Q: The target is the molybdopterin synthase sulfur carrier subunit from Candidatus Schekmanbacteria.

Target sequence: MKVQVHLFANLVKYAPEGRNPFSVKLKPGACVKDLIRHLGIPPEQGKIILVNGRHSNEDTALSEGDEVVFMTLVEGG

Starting binder: PESQAFLRFLLALENPEERRRAEAALRRHLREARRRGDRPFLREQLSIAEEFRAGFAGMSPEIAAAFQRVIRVARRLLQ

A: All structures and changes in binding here are predictions, not measurements.

Q: What does L7Q/S47N/I48V do to the binder?

A: It is predicted to be very damaging. In the parent sequence, L7 in helix 1 lies against target H6, F8, E67 and V69, while in helix 3, I48 meets target L50 and H55, and S47 grazes H55. The mutant has no reliable placement. Reduced hydrophobic contact is a plausible cause, though no substitution is isolated.

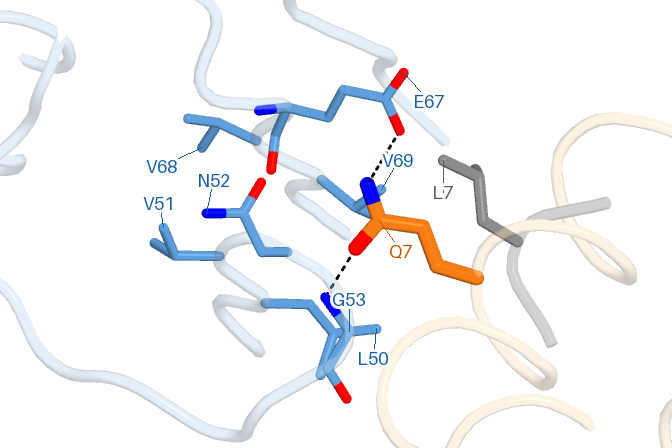
L7Q is shown near target N52, E67 and V69, with the old side chain gray, the new orange and target residues blue. These views use one predicted model apiece and draw its polar contacts as dashes; only those that persist from model to model count as bonds in the text.

Q: And E44Y/S47Y/E51K, all in helix 3?

A: Computed binding drops steeply, leaving no trustworthy bound model. Binder E44 originally forms a salt bridge with target R54 and a hydrogen bond to the H55 backbone, while binder E51 touches target I48 and hydrogen-bonds to H55. Removing these acids may hurt, as may the added bulk.

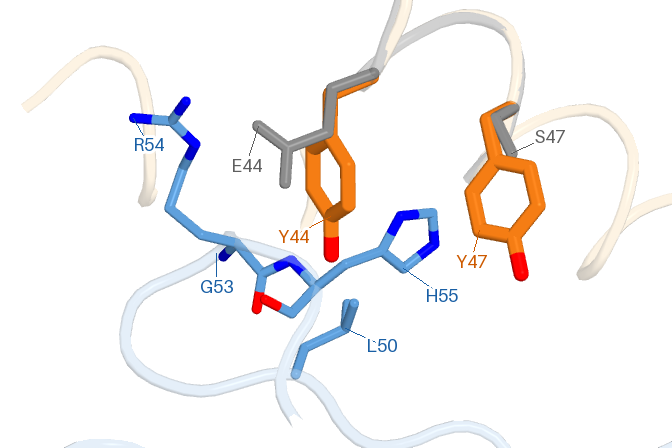
E44Y/S47Y is overlaid on the parent's pose beside target R54 and H55.

Q: How does Q4T/E23R/F67L fare?

A: It is predicted to be tolerated, without real gain, so it is not kept. Binder T4 rests on target N52, which Q4 only brushed, and positions 23 and 67 stay off the interface. Binder F56 trades target F8 for M71, and binder M59 reaches target A9.

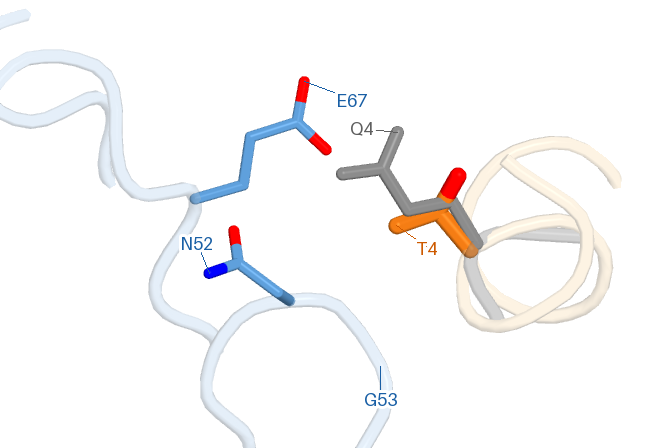
Q4T appears with target N52, G53 and E67.

Q: What about P1N/S3G/F56Y?

A: Predicted affinity is higher, and this becomes the parent sequence. Binder N1 grazes target N52, G3 gives up serine's hydrogen bond to that residue's backbone, and Y56 keeps an aromatic ring on target F8. Binder L7 leaves target H6, but helix 3 gains contacts: F41 with target R54, E44 with target H55, and a hydrogen bond from Q45 to the target G53 backbone. These may explain the gain, which cannot be assigned to one substitution.

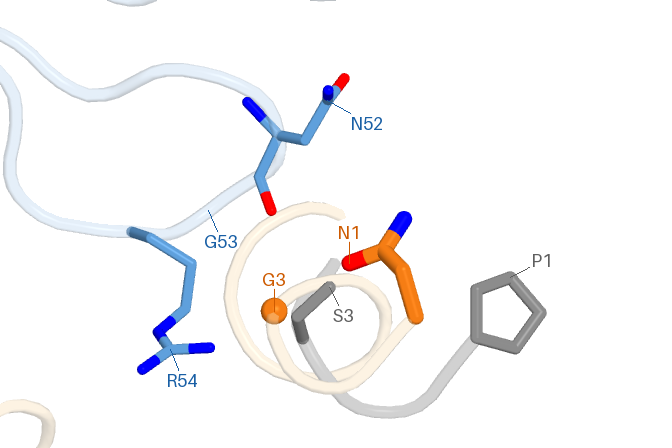
P1N/S3G is shown beside target N52, G53 and R54.

Q: What happens with F52W in helix 3?

A: The calculation strongly disfavors it. Binder F52 sits in a hydrophobic patch formed by target F8, L50, V69 and M71. Tryptophan keeps those neighbors and adds target I48, so the contacts alone do not explain the loss. Perhaps the larger ring fits poorly.

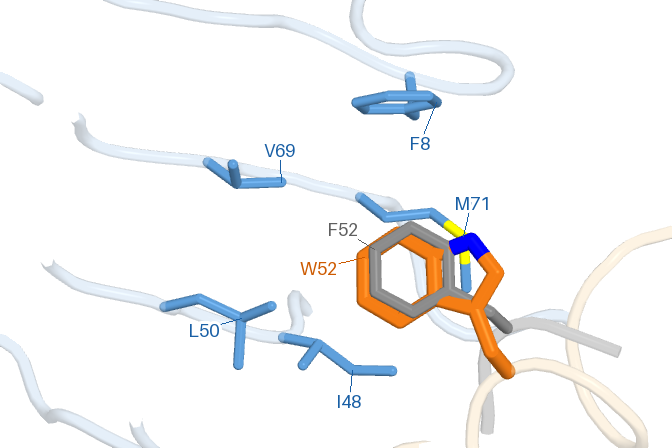
F52W is drawn among target F8, I48, L50, V69 and M71.

Q: And L11I in helix 1?

A: It is predicted to be harmless but no better, and the parent sequence stands. Both leucine and isoleucine lean on target H6, suggesting that side-chain branching matters little here.

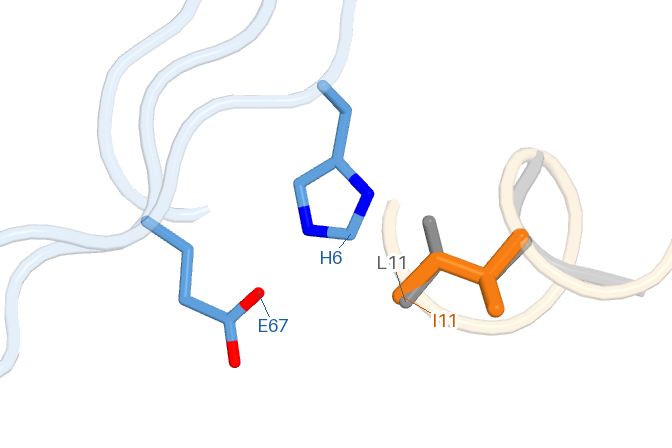
L11I appears beside target H6 and E67.

Q: What does L11R do at the same position?

A: Computed binding goes up, and R11 is carried forward. Leucine's contact with target H6 gives way to a salt bridge with target E67, while binder L7 settles against target N52 and G53. A long, positive side chain seems well suited to reaching this acidic strand residue.

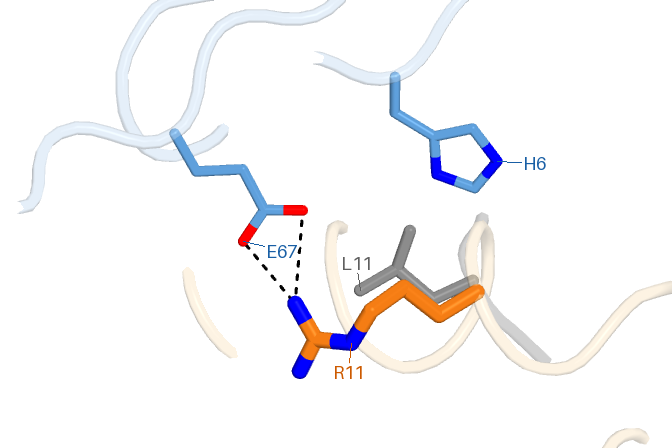
L11R appears beside target H6 and E67.

Q: How about E44S?

A: This is predicted to be very harmful. Serine only grazes target H55, losing glutamate's backbone hydrogen bond there and its salt bridge to target R54. Binder F41 also leaves R54. Binder E2 pairs with that arginine instead, but apparently cannot replace an acid at position 44.

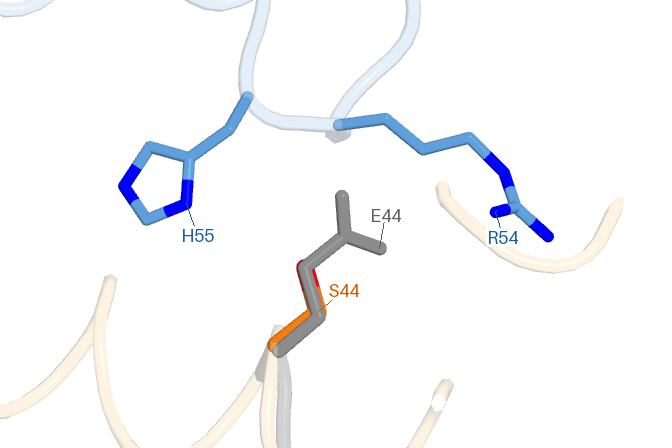
E44S is shown with target R54 and H55.

Q: What is the effect of L7K?

A: Predicted affinity is much lower. Lysine still touches target N52 and E67, but loses leucine's contact with target G53 and makes no salt bridge. The site probably prefers a nonpolar side chain, despite the nearby acid.

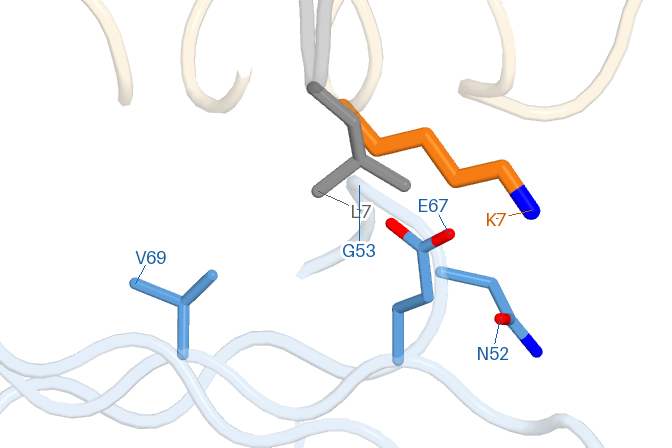
L7K is drawn near target N52, G53, E67 and V69.

Q: And Q45L in helix 3?

A: Computed binding falls sharply. Leucine's side chain cannot make glutamine's hydrogen bond to the target G53 backbone and finds no lasting contact. Binder F41 and E44 also lose their packing against target R54 and H55, respectively, so Q45 may help seat this stretch of helix.

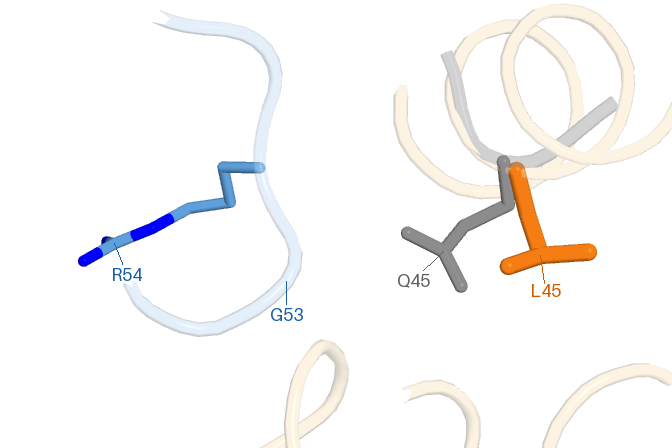
Q45L appears with target G53 and R54.

Q: What comes of L10Y/R11Q/F41D?

A: It is heavily disfavored by the calculation, with no dependable bound arrangement. In the parent sequence, L10 covers target F8 and V69, R11 pairs with target E67, and F41 lies along target R54. Crowding, the lost positive charge or the lost ring could each contribute.

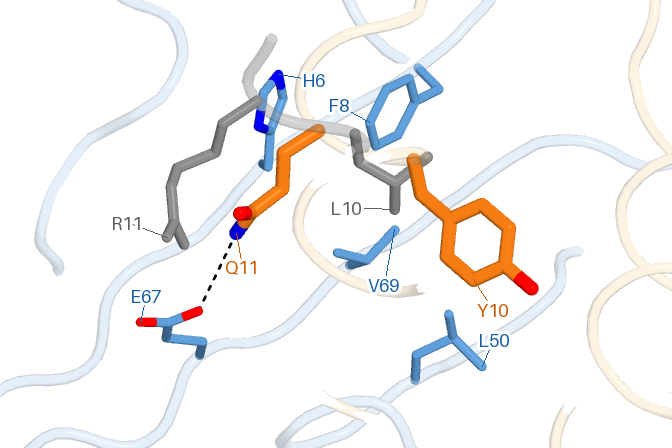
L10Y/R11Q is shown near target H6, F8, E67 and V69.

Q: How does G3R/L10I/E44W compare?

A: Predicted affinity is far lower, and the mutant's position is uncertain. Tryptophan cannot keep the salt bridge from binder E44 to target R54, which may be much of the problem. However, arginine also adds bulk near target N52, G53 and R54, and isoleucine reshapes a side chain that lay on target F8 and V69.

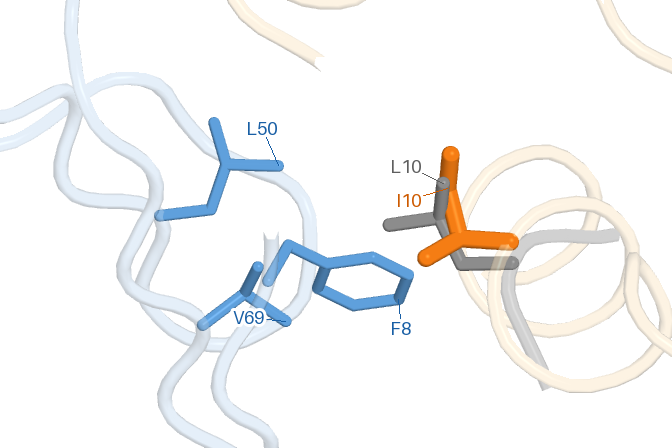
L10I is drawn with target F8, L50 and V69.

Q: What about F6Y/A54P/Y56L?

A: It is predicted to be highly damaging, although contacts persist. Binder Y6 stays on target L50, P54 presses closer to target V74, and L56 keeps target F8 while adding M71. Packing of binder F41 on target R54 and binder E44 on target H55 disappears. Proline may distort helix 3, but its effect is not isolated.

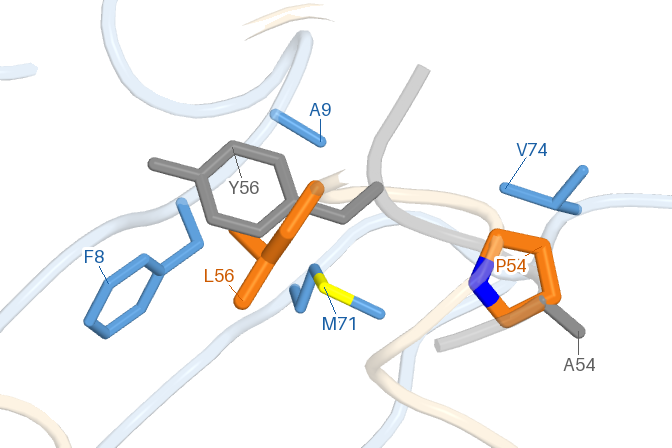
A54P/Y56L appears near target F8, A9, M71 and V74.

Q: And F6V/L10Y/E44L?

A: Computed binding goes down greatly, and no convincing complex emerges. The mutant shrinks the side chain on target L50, enlarges the one on target F8 and V69, and removes the acid facing target R54. Any of these might unseat it.

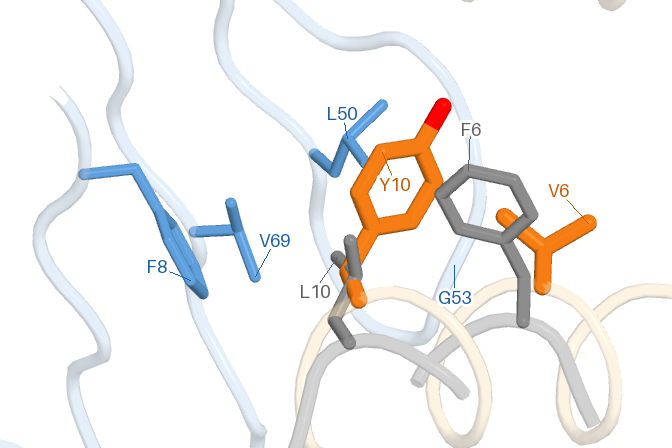
F6V/L10Y is shown with target F8, L50 and V69.

Q: What does L7Q/L10A/E51A do?

A: This mutant is predicted to be severely harmful, and its contacts cannot be read reliably. Binder L7 and L10 normally cover a surface including target E67, F8 and V69, which a polar glutamine and a small alanine probably cover poorly. E51A also removes the group that hydrogen-bonds to target H55.

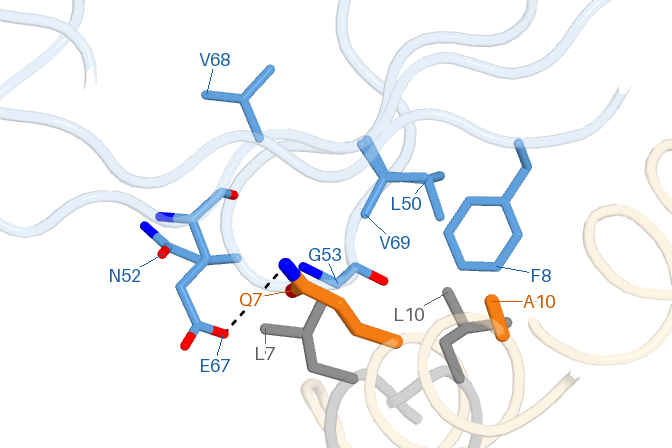
L7Q/L10A is drawn near target F8, N52, E67 and V69.

Q: How about L13G/F41L/F52Y?

A: The calculation disfavors it by a wide margin. Binder Y52 retains only M71 of the target's hydrophobic patch, L41 merely skims target R54, and G13 loses a faint touch on target F8. Binder L10, Q45 and Y56 lose contacts too. A hydroxyl may be unwelcome in that patch, though glycine could also loosen helix 1.

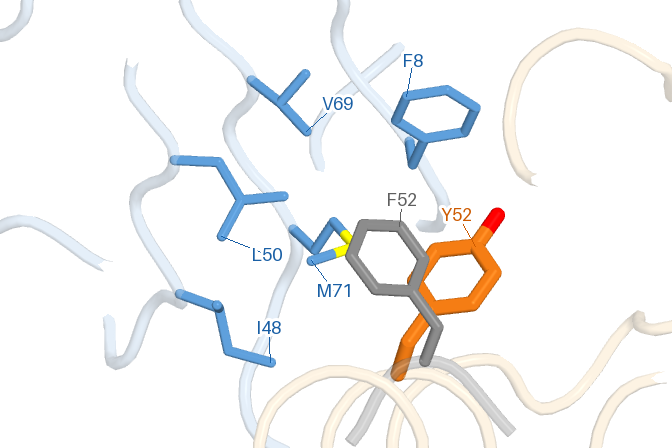
F52Y appears among target F8, L50, V69 and M71.

Q: What happens with R11I/E51G/Y56F?

A: Predicted affinity is much lower. Binder I11 touches target H6 but lacks the salt bridge to target E67. Binder G51 loses the hydrogen bond to target H55 and most contact with I48, while binder F56 keeps target F8 and adds M71. Binder L7 and F41 also shed contacts. The missing charge pair and a more flexible helix are both possible causes.

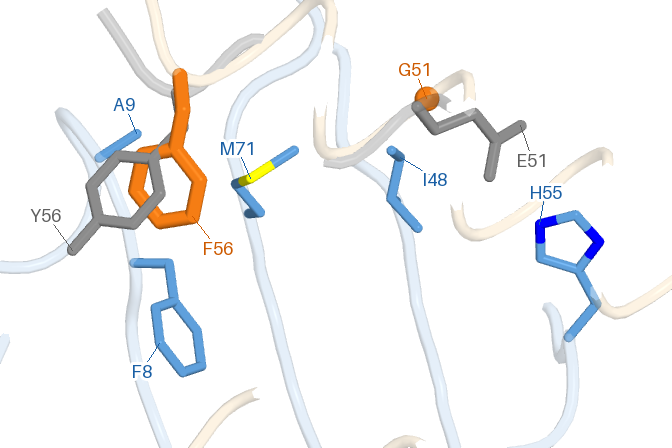
E51G/Y56F is shown with target F8, I48, H55 and M71.

Q: And E44D?

A: It is predicted to be tolerated, with binding about level, so E44 stays. Aspartate preserves the salt bridge to target R54 and the bond to the H55 backbone, and adds a hydrogen bond to H55, while binder F52 loses target V69. Set beside E44S, this suggests that the acidic group matters more than its exact reach.

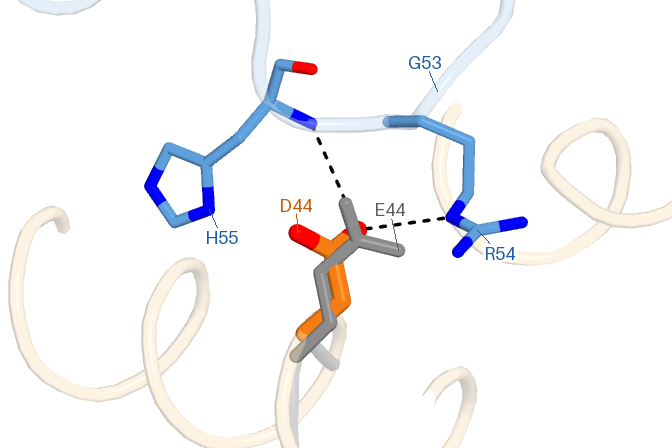
E44D is drawn beside target G53, R54 and H55.

Q: How does E2P/E32R/E51K fare?

A: It is predicted to be advantageous and becomes the parent sequence. Binder position 2 still grazes target R54, position 32 in helix 2 stays off the interface, and K51 keeps target I48 but loses the hydrogen bond to H55. Binder R11 gains contact with target H6, L13 with target F8, and Y56 hydrogen-bonds to the target A9 backbone. These gains may account for the result, though no single substitution can be credited. E51K also appeared in the disfavored E44Y/S47Y/E51K, so its companions or the background probably mattered there.

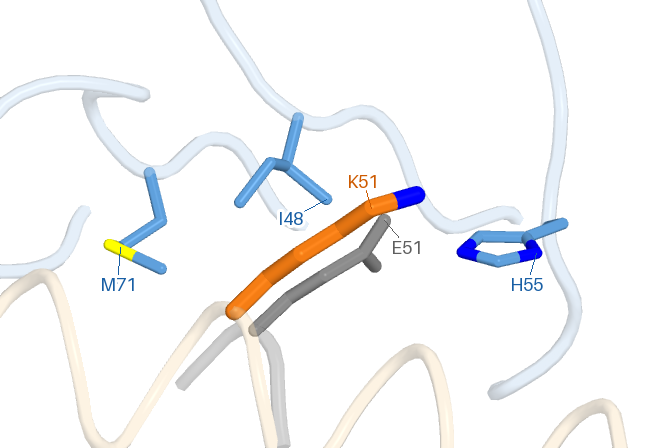
E51K appears with target I48, H55 and M71.

Q: Which design is best overall?

A: This latest mutant, with predicted affinity far above the start. It carries P1N/E2P/S3G/L11R/E32R/E51K/F56Y, and its interface is modelled with confidence.

Final binder: NPGQAFLRFLRALENPEERRRAEAALRRHLRRARRRGDRPFLREQLSIAEKFRAGYAGMSPEIAAAFQRVIRVARRLLQ

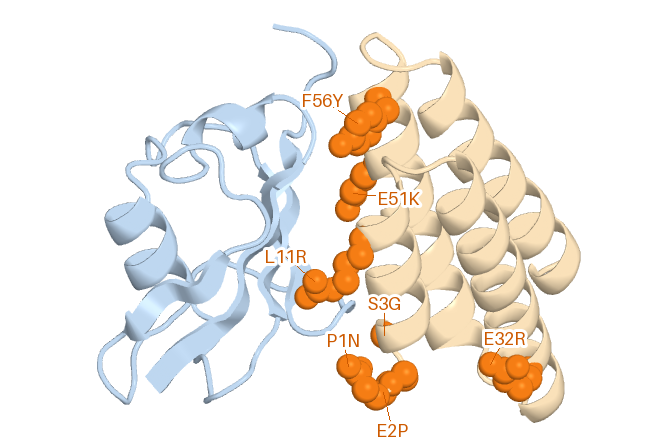
The whole final complex shows the target in pale blue and the binder in pale orange, with side chains that differ from the start as orange spheres.

Q: What does this target want from a binder?

A: The predictions favor nonpolar coverage of the target's strands by helices 1 and 3. Binder F52 sits on target F8, L50 and M71, supported by binder F6, L7, L10, L13 and I48. Binder Y56 adds a ring against target F8 and a hydrogen bond to the A9 backbone.

Around that core, they favor specific polar partners on the binder: arginine at 11 for target E67, glutamate or aspartate at 44 for target R54 and H55, and glutamine at 45 for the target G53 backbone.

They argue against tryptophan at binder position 52, lysine at 7, leucine at 45 and losing the acid at 44. Replacing binder L10 or F41, or introducing G13, G51 or P54 into the helices, also looks risky, though that evidence comes only from combined substitutions.